Side-chain replacements in an antibody Fv against ribosomal protein uS15

The target was small ribosomal subunit protein uS15: MIDKQQVISDNAAGANDTGSTAVQVALLTARINNLAGHLQTNKKDKAGQRGLQLMNGQRRRLLKYLERTDYDAYIALTDKLGIRRGQRIVR

The starting Fv, numbered sequentially along each chain, was: VH: EVQLVESGGGLVQPGRSLRLSCTASGFDLSLYSMSWVRQAPGKGLEWVAEITSFLDDYHTEYAESVKGRFTISRDDSKSIVYLQMNSLRTEDTALYYCTRIVSGLVPGSVYFYAAMDVWGKGTTVTVSS VL: DIQMTQSPSSVSASVGDRVTITCRASQSYRNNLNWYQQKPGKAPKLLIYAAKYLESGVPSRFSGSGSGTDFTLTISSLQPEDFASYFCQQDYGGIWTFGGGTKVEME

A model of the two together, with the target as the first chain:
């Protein structure tokens, strides 16, 4: 069971775009984990498989936005959620 | 039954290549991150490489000792994970385990854990002149 | 990278003894510390995840504790099947590090 209020309070950094983005990523990550666990025992759930792909795409886009707009928040959030970061190409 | 079976080990000379395979059964490989861990005779455990699922864009990481020489890959349609080992050295001699990585919410928390919950029996690689 | 220092490297003990194994991380990260058991000739087996949670089927005589950089595995009353090697492990951004291991041997 996802405690949305706990996720919101633990990830909010105030009333700004990056705080809202961090909350959305955290909620998506919890939902992705729950759905992936469900799909292990419900392999024929095609709607669930499609939903997982969509949520993952949304999370990816939000993470890219956060990385561009608030790198410190991006690092803190991915560390908290255990999300693997790609190699950053620095030139 | 959840199972990982490694194959492809053997005796090879330094500088040669070898490819290990890990066949997964009893679960949907596509939803899991996977790794290779090795153990030299009489020694401890050494992590070698990780490949994530599509959820983290098939991200790969390597131990510094193998970076540039080893490549982890996966074919989810065949339920197989590979470890391509190039430029082998005597210090690569070990029993190589395939592992499954499970992750989830820590109870009562917003933090995620990860652990290697399923291990194969391993396949032996011996690099010797 | 996080370095994991595990101690002791070995311990001689008798059935019924309390055994304590420690693991120290070079820096604090997420308390995502795991413990594995490896019996001779066998693959490792997950015992404890996230510092203190028992994997399914693990006897309650095993317990984990600690946070930050200092972690402990305790076997409250050693049984014959517990003579094995034990490894701590932590994940740091996709880089996994094992402790050096502790061999628990019959006295």
């Amino acid at each position: 069971m996802i405690d949305k209020q706990q996720v919101i309070s633990d990830n909010a950094a105030g009333a700004n775009d990056t705080g809202s983005t961090a909350v959305q990523v955290a909620l998506l990550t919890a939902r992705i984990n729950n759905l992936a666990g469900h799909l292990q025992t419900n392999k024929k759930d095609k709607a669930g498989q499609r939903g997982l792909q969509l949520m993952n795409g949304q999370r990816r886009r939000l993470l890219k936005y956060l990385e561009r707009t608030d790198y410190d928040a991006y690092i803190a959030l991915t560390d908290k959620l255990g999300i693997r970061r790609g190699q950053r190409i620095v030139r | 039954e959840v199972q990982l079976v490694e194959s492809g080990g053997g005796l090879v000379q330094p500088g040669r290549s070898l490819r290990l395979s890990c066949t997964a059964s009893g679960f949907d490989l596509s939803l899991y991150s996977m790794s290779w861990v090795r153990q030299a005779p009489g020694k401890g455990l050494e992590w070698v490489a990780e490949i994530t699922s599509f959820l983290d864009d098939y991200h790969t990481e390597y131990a510094e000792s193998v970076k540039g020489r080893f490549t982890i890959s996966r074919d989810d349609s065949k339920s197989i994970v590979y470890l391509q080992m190039n430029s082998l050295r005597t210090e690569d001699t070990a029993l190589y385990y395939c592992t499954r990585i499970v992750s989830g919410l820590v109870p009562g928390s917003v933090y995620f854990y990860a652990a290697m919950d399923v291990w194969g029996k391993g396949t032996t690689v011996t690099v010797s002149s | 990278d996080i370095q994991m220092t595990q101690s002791p490297s070995s311990v001689s003990a008798s059935v019924g003894d309390r055994v304590t194994i420690t693991c120290r991380a070079s820096q604090s990260y997420r308390n995502n510390l795991n413990w594995y058991q490896q019996k001779p000739g066998k693959a490792p087996k997950l015992l404890i995840y996230a510092a203190k949670y028992l994997e399914s089927g693990v006897p309650s005589r095993f317990s984990g504790s600690g946070s930050g950089t200092d972690f402990t595995l305790t076997i409250s009353s050693l049984q014959p099947e517990d003579f094995a090697s034990y490894f701590c492990q932590q994940d740091y951004g996709g880089i996994w590090t094992f402790g050096g291991g502790t061999k628990v041997e019959m006295e």

All structures and effects on binding were computed, and are plausible estimates rather than measurements.

When heavy Asp28→Ile was made, predicted binding stayed about level. This CDR-H1 residue hydrogen-bonded to target Gln40 through its backbone, and the bond survived the change of side chain. Isoleucine added packing against target Gln40 and Lys43 without evident benefit, so the starting design remained the template, the best design so far.

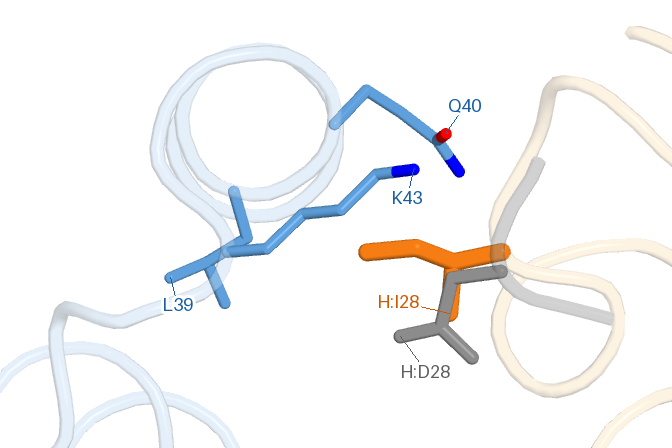
Heavy Asp28→Ile near target Leu39, Gln40 and Lys43, with the old side chain gray, the new one orange and target residues blue. Throughout, dashed lines are the polar contacts of just the one model drawn; the text goes by what most predictions agree on, which may be fewer bonds.

Predicted affinity for the heavy Ser103→Leu variant fell sharply. The serine, in CDR-H3, had only grazed target Asn33, and with leucine the antibody could not be placed reliably on the target. So marginal a contact did not explain the loss. The template was kept.

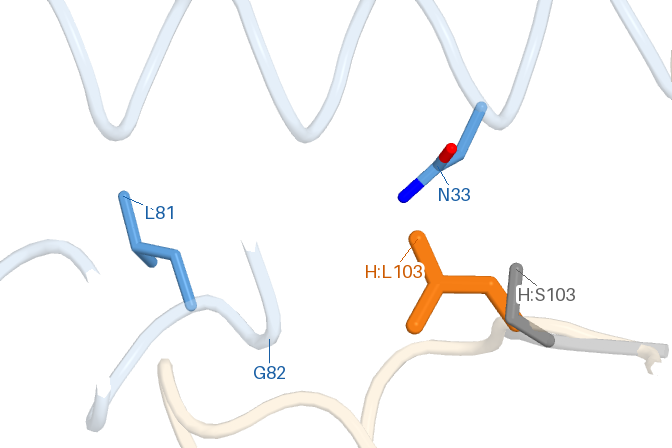
Heavy Ser103→Leu with target Asn33, Leu81 and Gly82.

The result of heavy Asp56→Ser was improved predicted binding. The CDR-H2 aspartate had formed a salt bridge with target Arg59, whereas serine merely brushed target Arg84. The contacts did not account for the gain, although they suggested that this salt bridge was dispensable. The variant became the template.

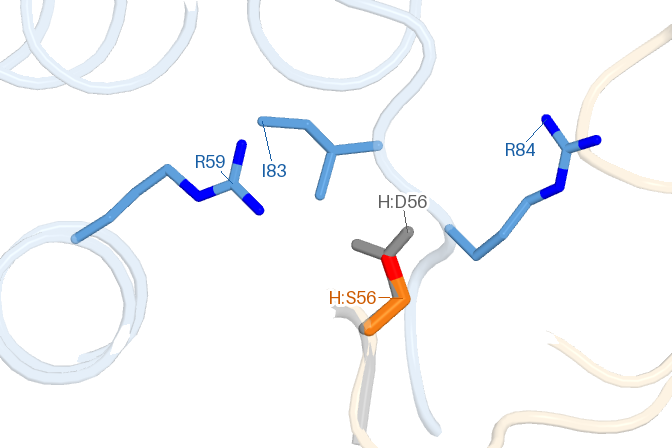
Heavy Asp56→Ser with target Arg59, Ile83 and Arg84.

With light Gly94→Ser and Ile95→Arg, computed affinity decreased greatly relative to the template. In CDR-L3, the glycine had lightly touched target Arg84 and the isoleucine had made no consistent contact. The variant gave no dependable complex. Lost backbone freedom or added positive charge near that arginine might have been responsible, but the effects could not be separated.

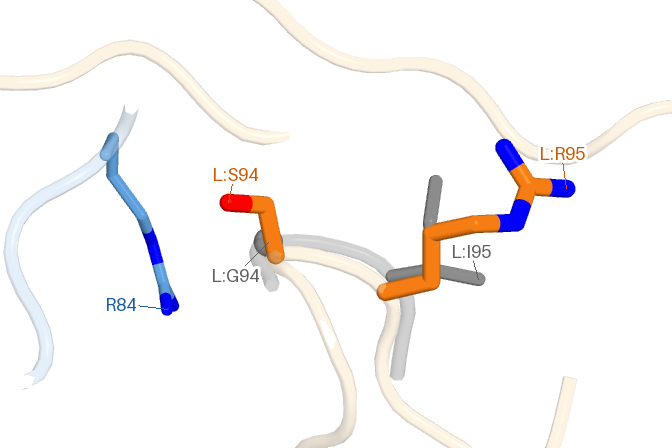
Light Gly94→Ser and Ile95→Arg with target Arg84.

In silico, heavy Val110→Ile left affinity essentially unaltered. The CDR-H3 valine had rested against target Val7 and Asp10, and the longer isoleucine also reached target Gln6 and Lys80. The wider contact brought no clear advantage, and valine was retained.

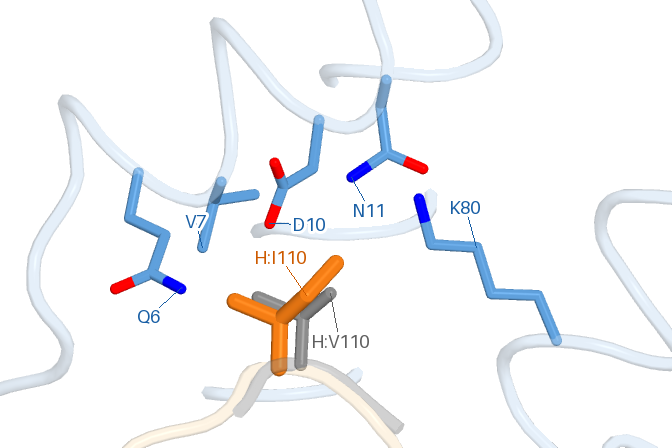
Heavy Val110→Ile with target Gln6, Val7, Asp10, Asn11 and Lys80.

When light Arg30→Glu and Asp91→Glu were made together, predicted binding dropped steeply. Light Arg30, in CDR-L1, had hydrogen-bonded to the backbone of target Asp79 and Lys80, while light Asp91, in CDR-L3, had formed a salt bridge with target Arg84. The variant's binding mode was uncertain. Glutamate cannot donate hydrogen bonds as arginine does, and it holds its charge farther out than aspartate, so either replacement could have been harmful.

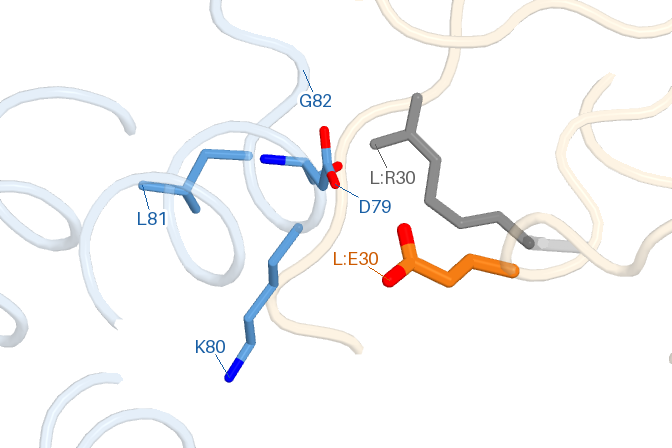
Light Arg30→Glu, overlaid on the earlier design's pose, with target Asp79, Lys80, Leu81 and Gly82.

Predicted affinity for the variant combining heavy Ser103→Leu and Ala114→His went up. Neither CDR-H3 position had engaged the target steadily in the template. Leucine now lay against target Gly82, while histidine packed against target Gly82 and Arg84 and hydrogen-bonded to both, reaching the glycine at its backbone. Heavy Phe112 also gained a main-chain hydrogen bond with target Lys80, as light Arg30 lost its bond to that residue.

The same leucine had fared badly in the starting design, so its effect apparently depended on context. Histidine was a plausible partner, although heavy Ser56 had also been introduced since then. Both replacements entered the template.

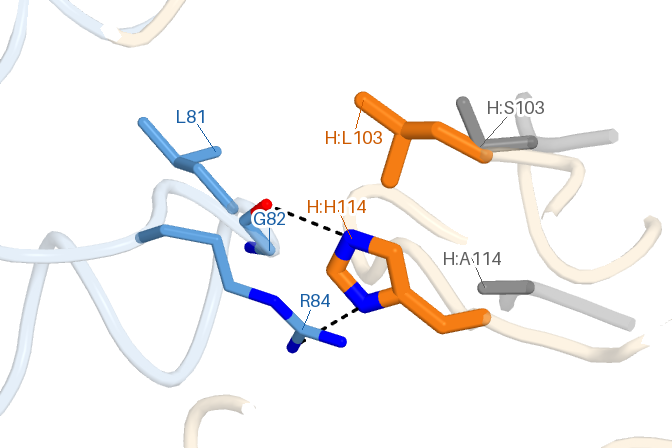
Heavy Ala114→His and Ser103→Leu with target Leu81, Gly82 and Arg84.

The result of light Asp91→Leu was poorer predicted binding. The salt bridge to target Arg84 gave way to a glancing contact, and heavy Leu105 and Val110 lost packing near the target's N terminus. Leucine resembles aspartate in shape but has no charge, which suggested that the carboxylate mattered here. Aspartate was retained.

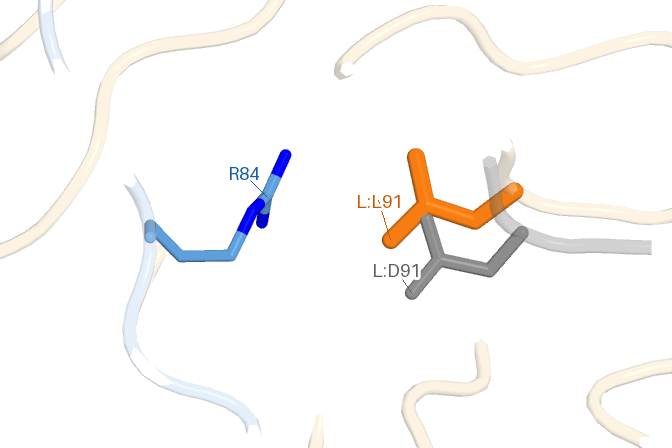
Light Asp91→Leu with target Arg84.

With heavy His114→Leu, computed affinity fell far below that of the template, and no reliable bound arrangement emerged. Leucine offered similar bulk but could not reproduce the histidine's hydrogen bonds to target Gly82 and Arg84. Filling the space was therefore probably insufficient at this position.

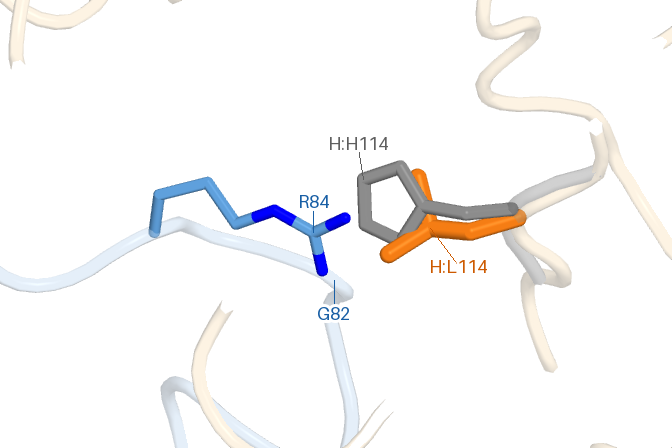
Heavy His114→Leu, overlaid on the earlier design's pose, with target Gly82 and Arg84.

In silico, heavy Phe112→Tyr raised affinity for the target. Tyrosine preserved the packing against target Thr29 and Leu81 and the main-chain hydrogen bond with target Lys80, but gave up contact with target Ile2 and Asn33. Some packing by heavy His59, Leu105 and Val110 also disappeared. The hydroxyl may have suited partly polar surroundings, though no new contact explained the gain. This variant became the template.

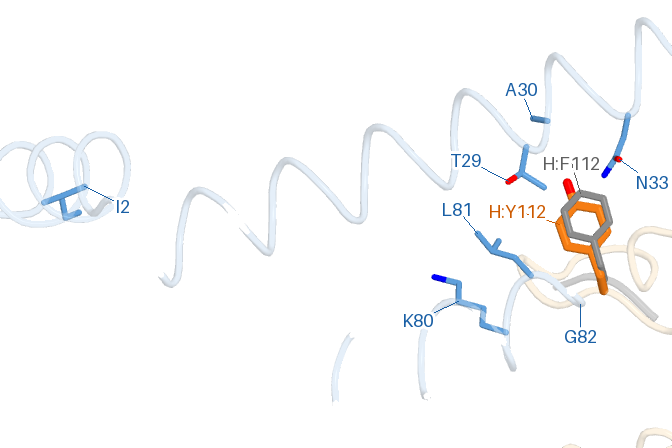
Heavy Phe112→Tyr with target Ile2, Thr29, Ala30, Asn33, Lys80, Leu81 and Gly82.

When heavy Phe27→Pro and His114→Arg were combined, predicted binding weakened greatly. The CDR-H1 replacement exchanged a faint contact with target Gln40 for one with target Lys43, and neighbouring heavy Asp28 lost its backbone hydrogen bond. Heavy Arg114 lacked the histidine's hydrogen bonds and set a positive charge beside target Arg84, which lost its salt bridge to light Asp91 and gained one to heavy Glu61. Repulsion was a likely contributor, but proline may also have disturbed its loop.

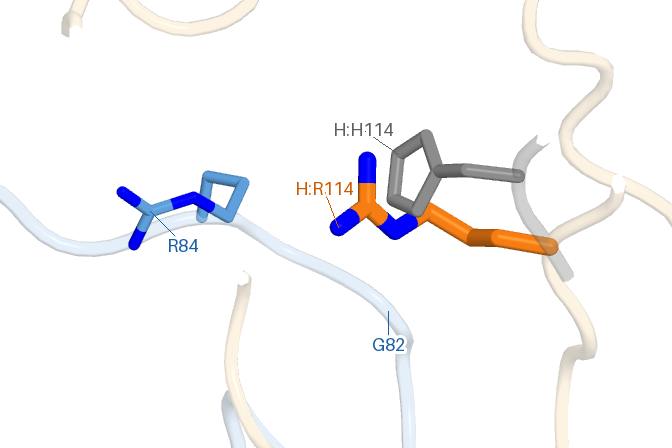
Heavy His114→Arg with target Gly82 and Arg84.

Predicted affinity for the variant with heavy Tyr112→Phe and light Gly94→Ser went down sharply. Phenylalanine kept the tyrosine's contacts and regained target Asn33. Light Gly93 and Ser94 formed backbone hydrogen bonds to target Arg84 and light Trp96 packed against it, but heavy His114 lost its hold on that arginine. Light Tyr29 also lost its hydrogen bond to target Asp79. Restoring phenylalanine undid an earlier gain, and the size of the drop suggested a further cost from the serine, perhaps through this rearrangement.

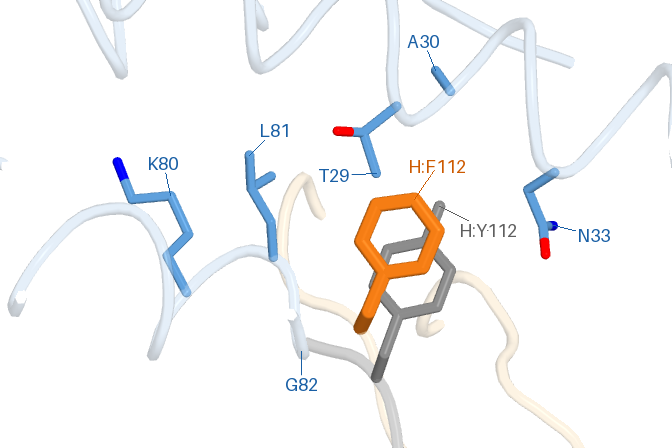
Heavy Tyr112→Phe with target Thr29, Ala30, Asn33, Lys80, Leu81 and Gly82.

The result of heavy Tyr112→Arg with His114→Arg was much poorer predicted binding. Heavy Arg112 lay against target Asn33 and Leu81, but lost the packing with target Thr29 and the main-chain bond to target Lys80. Heavy Arg114 again sat near target Arg84, which again switched from light Asp91 to heavy Glu61. The recurrence supported a charge conflict, without separating it from the loss of the aromatic ring.

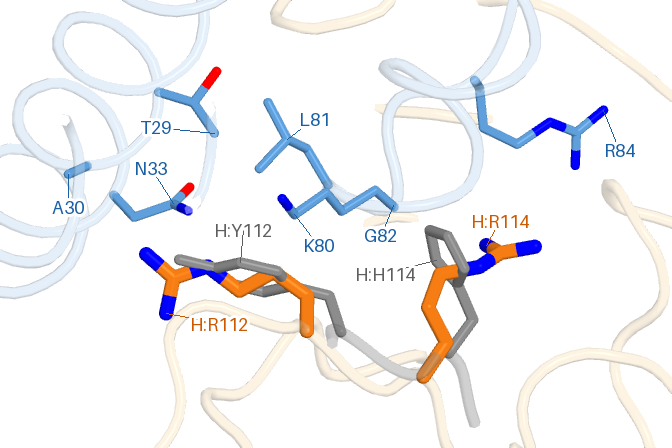
Heavy Tyr112→Arg and His114→Arg with target Thr29, Ala30, Asn33, Lys80, Leu81, Gly82 and Arg84.

With heavy Tyr112→Val and light Tyr29→Val, computed affinity decreased greatly relative to the template. The heavy tyrosine had spanned target Thr29 and Leu81, and the light one had both packed against and hydrogen-bonded to target Asp79. The new complex could not be modelled with confidence. Valine was probably too short to stand in for one or both rings, and it offered no hydroxyl.

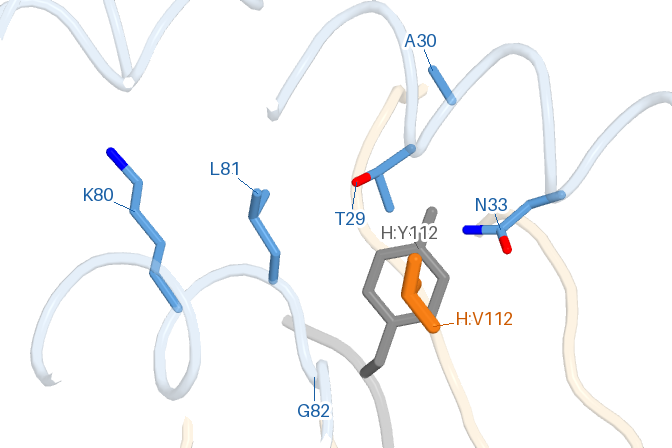
Heavy Tyr112→Val with target Thr29, Ala30, Asn33, Lys80, Leu81 and Gly82.

In silico, heavy Val110→Glu made little difference to affinity. Valine had contacted only target Lys80 in this template. Glutamate added a salt bridge to that lysine but also lay against the negatively charged target Asp10, so attraction and repulsion may have cancelled. Given the similar result with isoleucine, the position may simply have been tolerant. The template was unchanged.

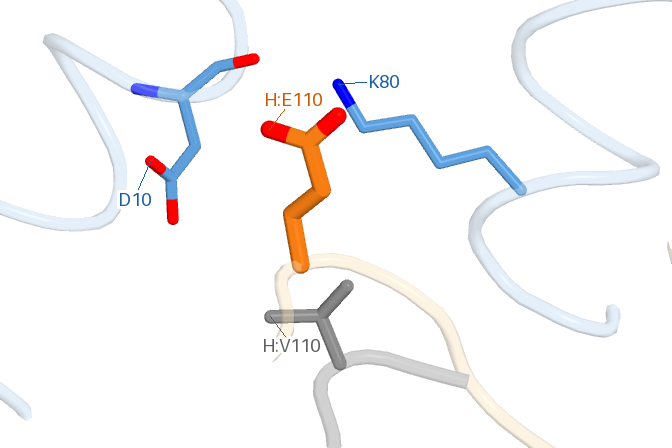
Heavy Val110→Glu with target Asp10 and Lys80.

When heavy Phe54→His and His114→Asp were made, predicted binding fell steeply, leaving no trustworthy model of the complex. The CDR-H2 phenylalanine had packed against target Leu52 and Gln53, with a backbone hydrogen bond to target Asn56. Aspartate at heavy position 114 complemented target Arg84 in charge, but perhaps lacked the reach and hydrogen-bond donor needed for target Gly82. Neither replacement could be blamed alone.

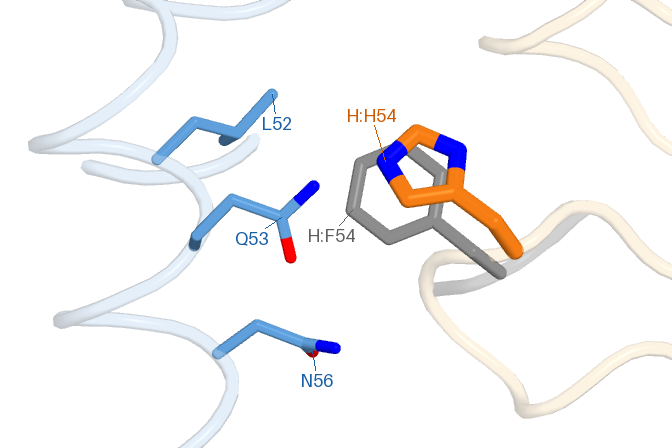
Heavy Phe54→His, overlaid on the earlier design's pose, with target Leu52, Gln53 and Asn56.

Predicted affinity for the variant with heavy Phe54→His and Tyr111→Phe went down. Histidine lost the packing against target Leu52 and Gln53 and only skimmed target Asn56 and Arg60. Adjacent heavy Leu55 gained a backbone bond to target Asn56 but parted from target Ile32. In CDR-H3, heavy Phe111 rested against target Lys80 as tyrosine had. The contacts thus pointed to lost hydrophobic packing in CDR-H2, although the histidine was never tested alone. Neither replacement was kept.

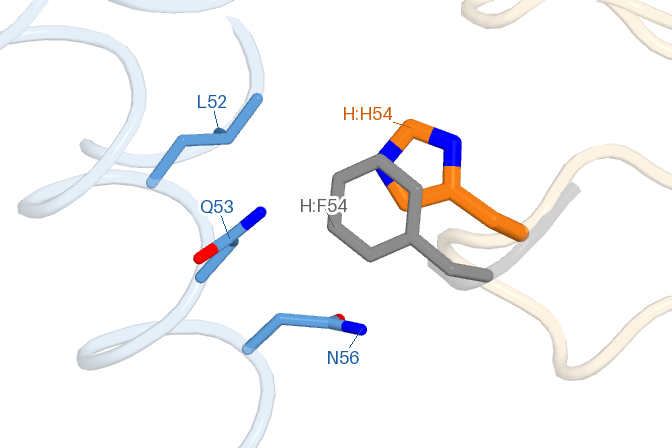
Heavy Phe54→His with target Leu52, Gln53 and Asn56.

The best design carried heavy Asp56→Ser, Ser103→Leu, Phe112→Tyr and Ala114→His, with the light chain unchanged. It was predicted to bind far better than the starting Fv, and its interface was modelled with confidence.

Its sequence was: VH: EVQLVESGGGLVQPGRSLRLSCTASGFDLSLYSMSWVRQAPGKGLEWVAEITSFLSDYHTEYAESVKGRFTISRDDSKSIVYLQMNSLRTEDTALYYCTRIVLGLVPGSVYYYHAMDVWGKGTTVTVSS VL: DIQMTQSPSSVSASVGDRVTITCRASQSYRNNLNWYQQKPGKAPKLLIYAAKYLESGVPSRFSGSGSGTDFTLTISSLQPEDFASYFCQQDYGGIWTFGGGTKVEME

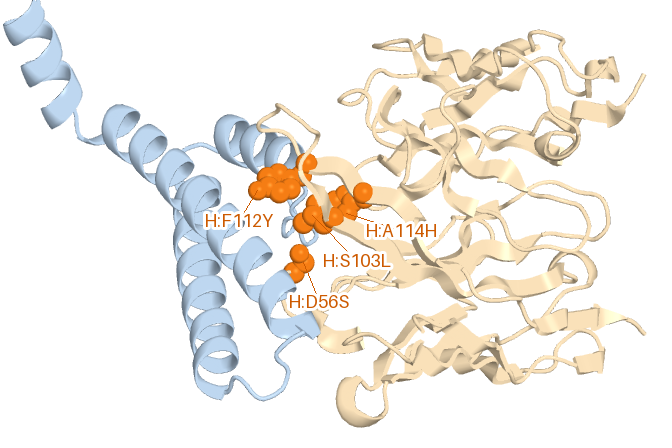
The final complex, with the target pale blue, the binder pale orange and the side chains that differ from the start as orange spheres.

Overall, the predictions favored a binder that closely engaged the target from Asp79 to Arg85. Target Arg84 was best served by acidic side chains at heavy Glu50 and light Asp91, together with heavy His114, whose ring supplied both packing and hydrogen bonds. Heavy Leu103 was favored in company with that histidine, both lying against target Gly82. Heavy position 112 preferred an aromatic ring against target Thr29 and Leu81, tyrosine more than phenylalanine, while light Tyr29 held target Asp79. On the target's helices, hydrophobic heavy Phe54 and Leu55 covered the patch around target Ile32 and Leu52, and heavy Asp57 paired with target Arg60. Serine was preferred to aspartate at heavy position 56.

The predictions argued against leucine at light position 91 or heavy position 114. Less directly, because the evidence came from paired replacements, they disfavored positive charge beside target Arg84, serine in place of light Gly94, and smaller or charged substitutes for the interface's aromatic residues. Extra contacts at heavy positions 28 and 110 brought no clear predicted gain.